Engineer: The target is a bacterial PIN domain-containing protein: MATYLDTNYLVRFLTKDIKVQAETAKKIIENDKIYIANIVLAEVVYILETHYKANKKELCNVLISLIKQPNVSTSSFVPLSLNIYKNERVSFYDSLLLAEVLNSKSQLKSFDKKLLKTHSKYK

The starting nanobody, numbered sequentially along its chain, is: QVQLVETGGGLVQPGGSLKLSCAASGSTSLIGTMGWYRQAPGKQRELVATMSLLGFTESEDSVKGRFTISRDNAKNTVYLQMNSLKPEDTAVYYCNAEELFDDDPDYWGQGTQVTVSS

Predicted starting complex, target first:
């Protein structure tokens, strides 16, 4: 049975800005079977970049390491989405879309030329 | 098993500067928070400064404005730039690190002596 975390649990763990809550989150993340929903991951990326001014590449590295923990699960395409986001000038929402399309080997239709070019690069 | 190697301690005059370095090796996962503690003779070990993997810092009030913590995540190395040193900064400075997601105890270096005297 998986424990879902909301955005603030992850934010507290990753920033440690509120020490008591950070320690509580750390214990759950270390001891439970964790699932991180895509929308939570996207919100974490947004908050850490915009409010905490985290560096994009370092944030991606931290999140990749987190989801590689044996007790942590995500959608199967999330590691690819983080890799695309780390290396490309697209939004994280676009990175999630691209990773899902690539993972399912599906077609992508868009009016966004940058998105289509990025898709072609990873096809 | 994480190993911490400190360098950069020494003898310096009041008002002088030193830069401490601490490299972590042997970790199978990301090193999370890294930092510096110090212990003067006859006193308890006390926090000097820490930095999380994402760059969030904490420091003791008495060193704010004089000491700057930084890190190079590619090298798993944390630095402490110590400026405007005072005799009361004399202590053994210990590096501390924890792995990002392990429940293991945190790790300590063997310490480096900093002596500030005329």

Analyst: All structures and binding outcomes here are computed, not measured.

Engineer: What's the verdict on the first round's changes to the binder, L53V and D103L?

Analyst: Favourable: predicted binding improves, and this becomes the baseline. In CDR3, D103 sits near the target's like-charged E30, whereas leucine packs against it. In CDR2, valine keeps leucine's contact with target V62. Relieving the repulsion plausibly helps, though neither change is tested alone.

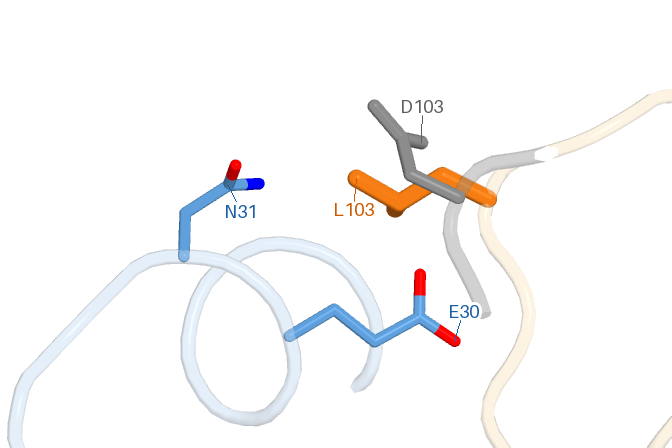
D103L beside target E30 and N31, with the old side chain gray, the new one orange and target residues blue. Each close-up shows one of several predicted models, with close polar atoms joined by dashes; the text counts only contacts that most of the models share.

Engineer: Are L30Y, F56Y and L103Y predicted to improve on that?

Analyst: No, roughly equal, so the baseline stays. Y30 in CDR1 touches the same target residues as leucine, V62 and S65. Y103 adds contact with target K27 and a backbone hydrogen bond to E30, but Y56 in CDR2 leaves target T15 and Y52 for D17. Gains and losses may cancel.

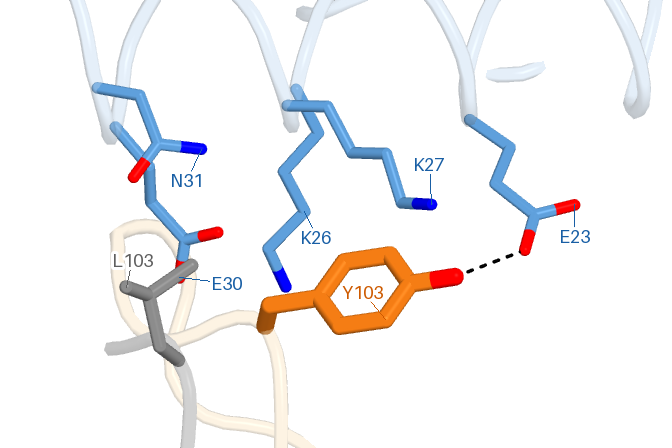
L103Y with target K26, K27 and E30.

Engineer: Are L30I, G32L and S52T an upgrade or a downgrade?

Analyst: A predicted upgrade, and all are kept. Where CDR1's glycine has no steady contact, L32 rests against target F13 and K16. I30 additionally reaches target N61, while T52 in CDR2, like serine, only grazes the surface. The added nonpolar contact is a likely contributor.

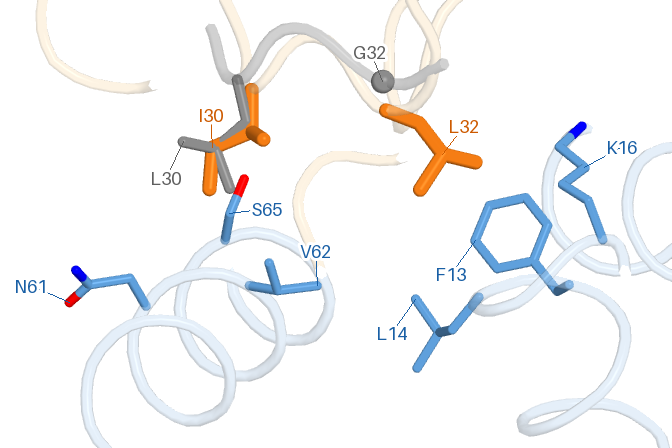
L30I and G32L with target F13, K16, N61, V62 and S65.

Engineer: How do T33L and F101E fare?

Analyst: Favourably: modelled binding improves, and both carry forward. Position 33 in CDR1 brushes target K16 either way. In CDR3, F101 lies against target I29, E30, L66, Q69 and N71; glutamate keeps only Q69, to which binder L100 gains a backbone hydrogen bond. With so much packing lost, the contacts don't readily explain the gain.

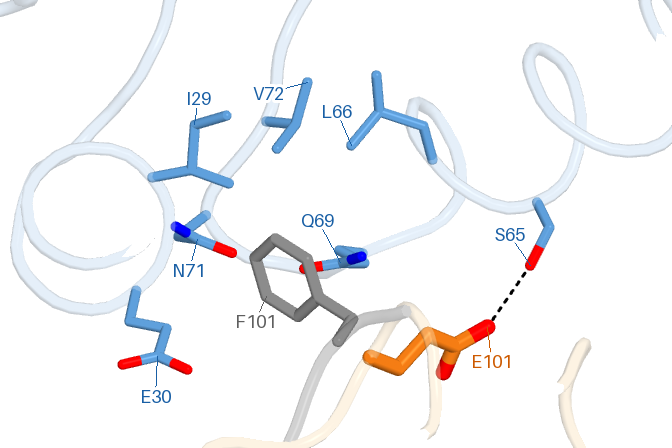
F101E with target I29, E30, L66, Q69 and N71.

Engineer: Do L32R and E98S improve on the baseline?

Analyst: No, a large predicted step backward, with no reliable binding arrangement emerging. The baseline's L32 sits on target F13 and K16, and its E98, in CDR3, forms salt bridges with target K16 and K26. Removing an acid and adding a base probably suits those lysines poorly. Both are dropped.

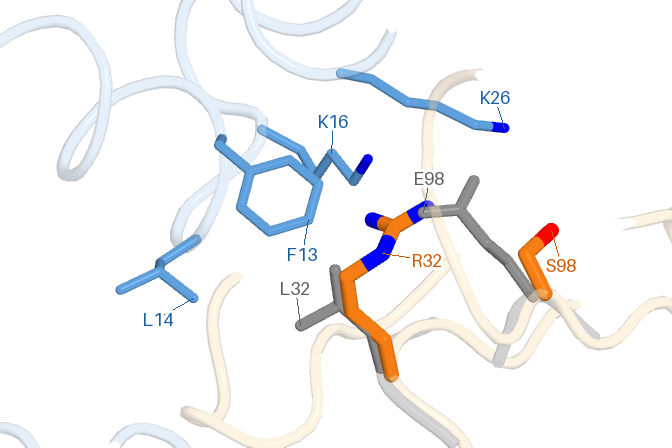
L32R and E98S laid onto the earlier design's pose, near target F13, K16 and K26.

Engineer: Upgrade or downgrade for T52I, L54V and F56M, all in CDR2?

Analyst: A predicted downgrade, so none stays. I52 adds target T15 to threonine's K16 contact, and M56 retains target T15 and Y52. V54 gains target A54 and a backbone hydrogen bond with N55 but loses V62. Binder L32 also comes off target F13 and K16, perhaps reflecting a shifted fit.

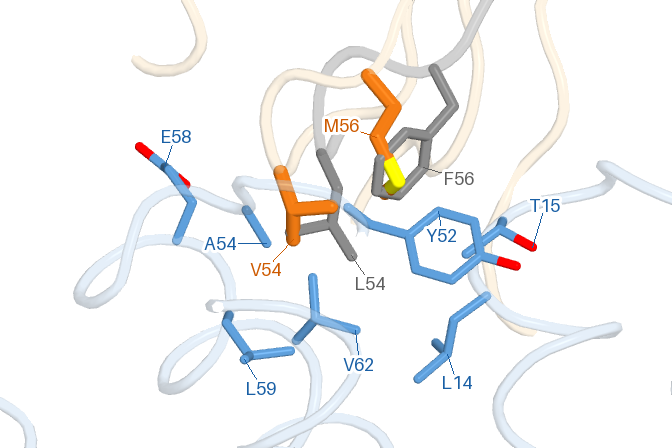
L54V and F56M with target T15, Y52, A54, E58, L59 and V62.

Engineer: What's the verdict on F56V and L103T?

Analyst: Favourable in the prediction, giving a new baseline. Valine still meets target T15 and Y52, so an aromatic ring seems unnecessary there. T103 only skims target K26 and E30, where leucine presses on E30. Binder T52 gains target T15 and binder L54 gains target A54, suggesting CDR2 settles closer.

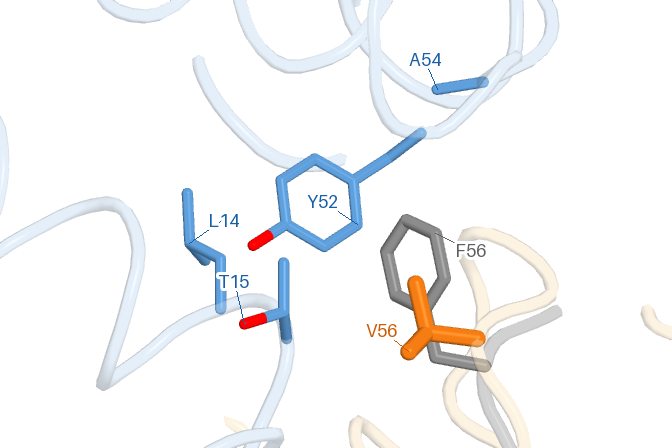
F56V with target L14, T15, Y52 and A54.

Engineer: Are T52N and E58R expected to be an improvement?

Analyst: No, a step backward, and the baseline holds. N52 hydrogen-bonds to the backbone of target L14 and T15 but gives up threonine's packing on K16. In CDR2, binder E58 has a salt bridge with target K19; arginine lies against target D17 instead. Positive charge near the lysines may be unwelcome.

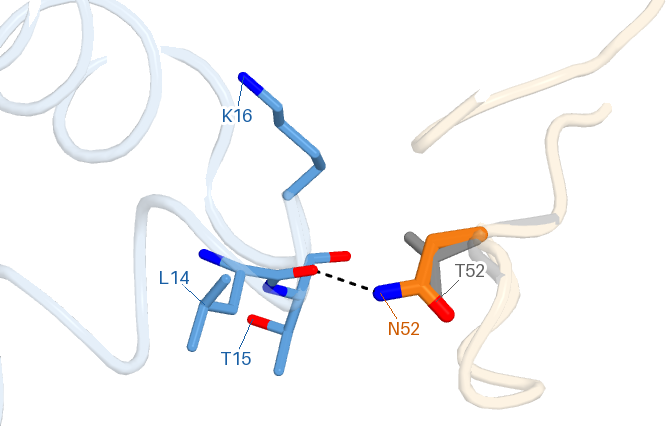
T52N with target L14, T15 and K16.

Engineer: Upgrade or downgrade for I30V and L54V?

Analyst: A computed downgrade; both are discarded. V30 keeps target S65 but loses N61 and V62. Leucine at 54 nestles against target A54 and L59, which valine hardly reaches. Each change removes a carbon, apparently leaving a looser fit.

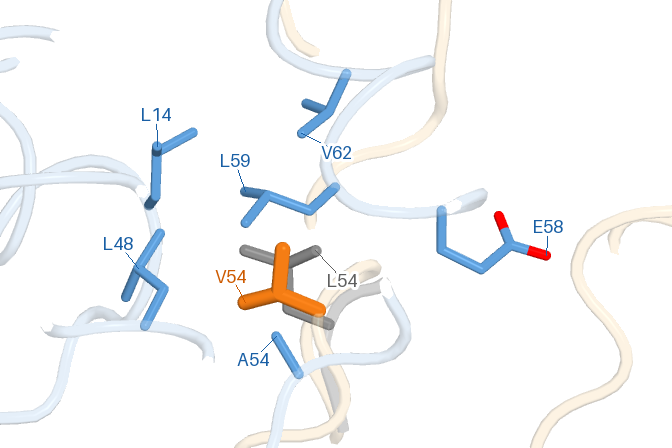
L54V with target L14, A54, L59 and V62.

Engineer: What about T52F and V56I?

Analyst: Unfavourable, with much weaker predicted binding, so neither is kept. F52 adds target L14 to T15 and K16, while binder L32 loses L14. I56 touches target T15 and Y52, as valine does. Crowding is possible, but the contacts don't explain so large a drop.

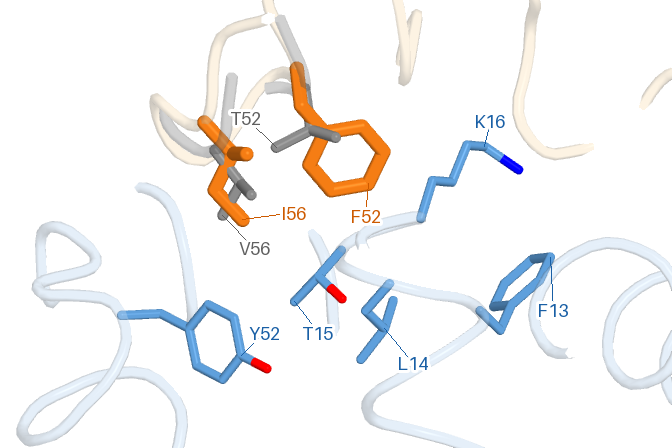
T52F and V56I with target L14, T15, K16 and Y52.

Engineer: Do L54V and T103G beat the baseline?

Analyst: No, they're predicted to be far worse and are dropped. V54 again loosens its hold on target A54 and L59. Glycine removes a side chain that only skims target K26 and E30, but may make CDR3 floppier. Binder I30 also loses target N61, and binder L100 loses target L66.

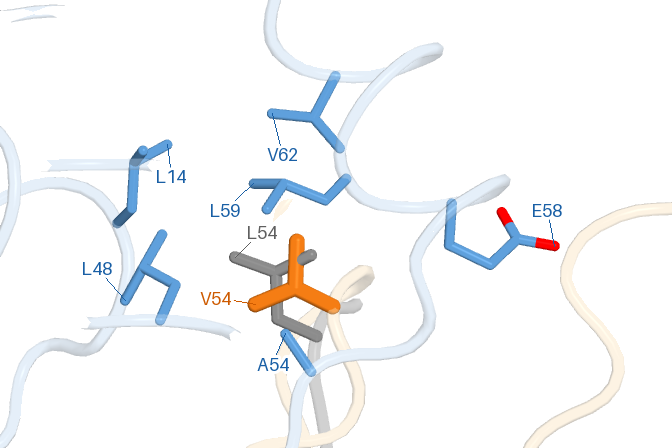
L54V beside target A54, L59 and V62.

Engineer: Are L54F, E101N and D102N an upgrade or a downgrade?

Analyst: A predicted downgrade, leaving the baseline in place. F54 reaches further, adding target L14, L48 and V62, but binder V56 loses target T15. N101 adds a hydrogen bond to target Q69, and position 102 remains peripheral. The ring may displace CDR2, or losing two negative charges may hurt.

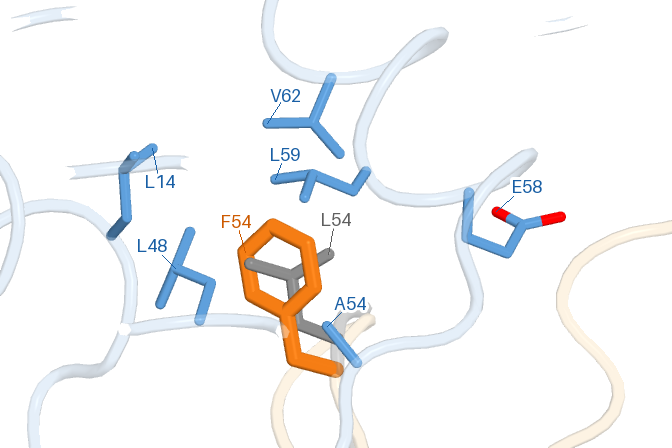
L54F with target L14, L48, A54, L59 and V62.

Engineer: What's the verdict on E58N and D104S?

Analyst: Favourable: expected binding improves, and both are adopted. N58 gives up the salt bridge to target K19, which therefore looks dispensable, and position 104 in CDR3 has no steady contact either way. Any benefit may be indirect: binder L100 gains a backbone hydrogen bond to target Q69, and binder D102 hydrogen-bonds to target N71.

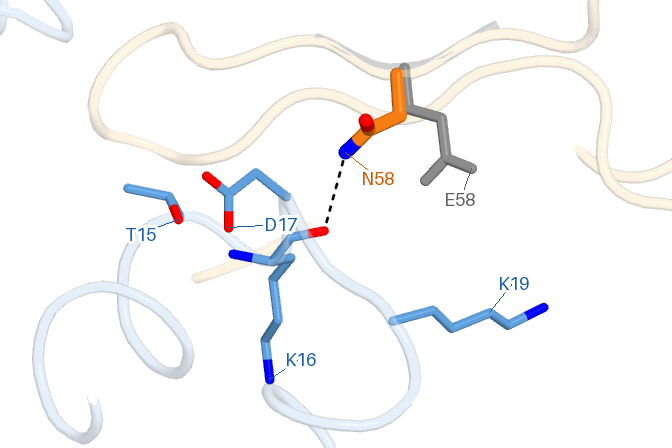
E58N with target T15, K16, D17 and K19.

Engineer: Are S29R and T52A predicted to be an improvement?

Analyst: No, about level, so the baseline stands. In CDR1, S29 grazes target S65, while arginine finds no steady partner. A52 keeps target T15 but loses K16, suggesting a small side chain is tolerated here.

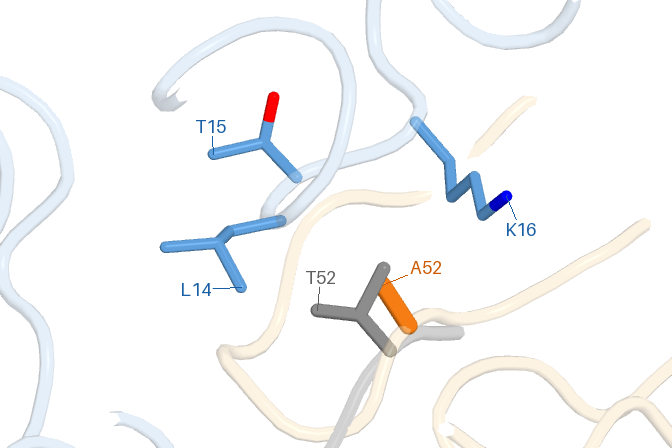
T52A with target L14, T15 and K16.

Engineer: Upgrade or downgrade for S29L, I30L and T103L?

Analyst: A modelled downgrade; none carries forward. L29 makes no lasting contact, and L30 keeps target V62 and S65 but loses N61. L103 reaches target E30, which threonine doesn't steadily touch. Isoleucine's shape may suit position 30 better, though that change isn't isolated.

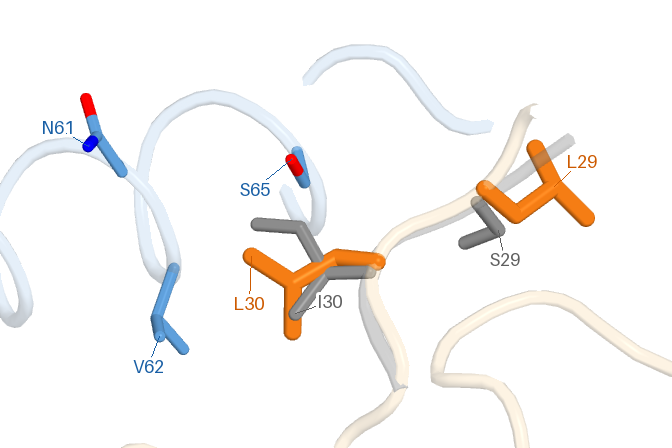
I30L and S29L with target N61, V62 and S65.

Engineer: And the verdict on T57S, T103L and P105I?

Analyst: Favourable: predicted binding improves, and all are kept. Positions 57 in CDR2 and 105 in CDR3 stay off the target. L103 now lies against target F13, K26 and E30, and binder E101 hydrogen-bonds to target S65. T103L also appears in the previous, losing round, so context seems to matter; replacing proline may let CDR3 reshape.

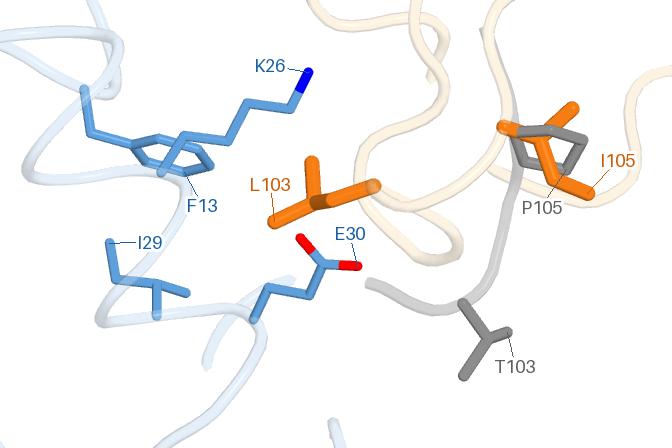
T103L and P105I with target F13, K26, I29 and E30, the old binder laid onto the new pose.

Engineer: Do V53E and L54V improve on the baseline?

Analyst: No, a predicted step backward, and both are dropped. Where V53 brushes target E58 and V62, glutamate packs on V62 but brings a like charge near E58, probably repelling it. V54 keeps target A54, L59 and V62 but loses target E58, and binder L32 slips off target K16.

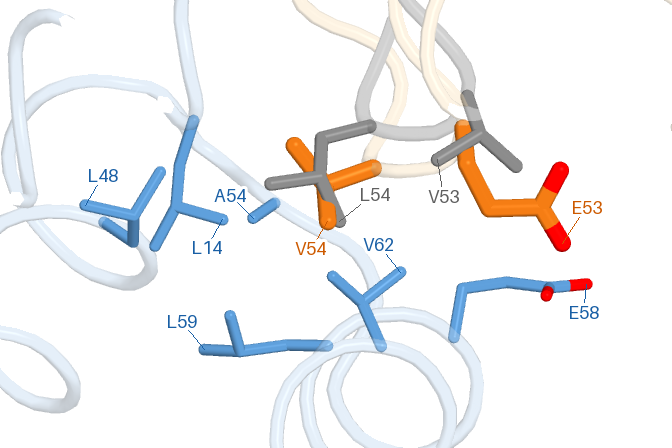
V53E and L54V with target A54, E58, L59 and V62.

Engineer: Which design is best overall?

Analyst: The one from round sixteen, predicted to bind far better than the start, with a confidently modelled interface: QVQLVETGGGLVQPGGSLKLSCAASGSTSIILLMGWYRQAPGKQRELVATMTVLGVSNSEDSVKGRFTISRDNAKNTVYLQMNSLKPEDTAVYYCNAEELEDLSIDYWGQGTQVTVSS

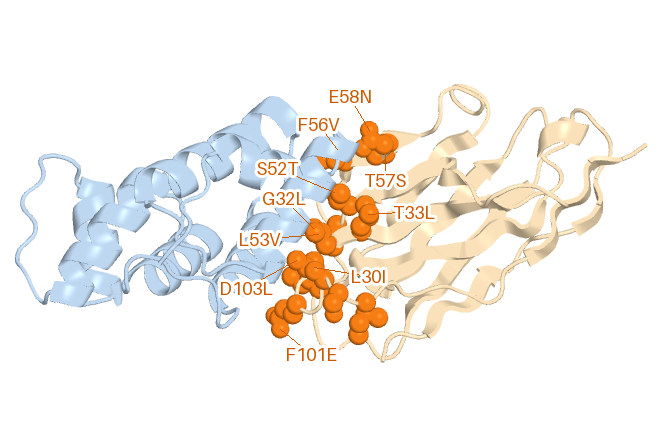
The final complex, target pale blue and binder pale orange, with side chains that differ from the start as orange spheres.

Engineer: What does this target want from a binder?

Analyst: The predictions favour mostly aliphatic packing, though every round bundles changes, so individual preferences are inferences. In CDR1, they favour I30 against target N61 and V62, with L32 and L33 around target K16. In CDR2, they favour a small residue at 52 and valine at 56 beside target T15, and leucine at 54 against target A54, L59 and V62.

In CDR3, they favour acidic E98 between target K16 and K26, L100 on target F13, V62 and L66, and E101 by target S65 and Q69. Leucine at 103 can cover target F13, K26 and E30, depending on the surrounding loop.

They argue against acids at binder 53 or 103 beside the target's glutamates, arginine near its lysines, bulk at binder 52 and glycine at 103. Every variant replacing binder L54 also fares worse. Extra contacts alone don't ensure better predicted binding.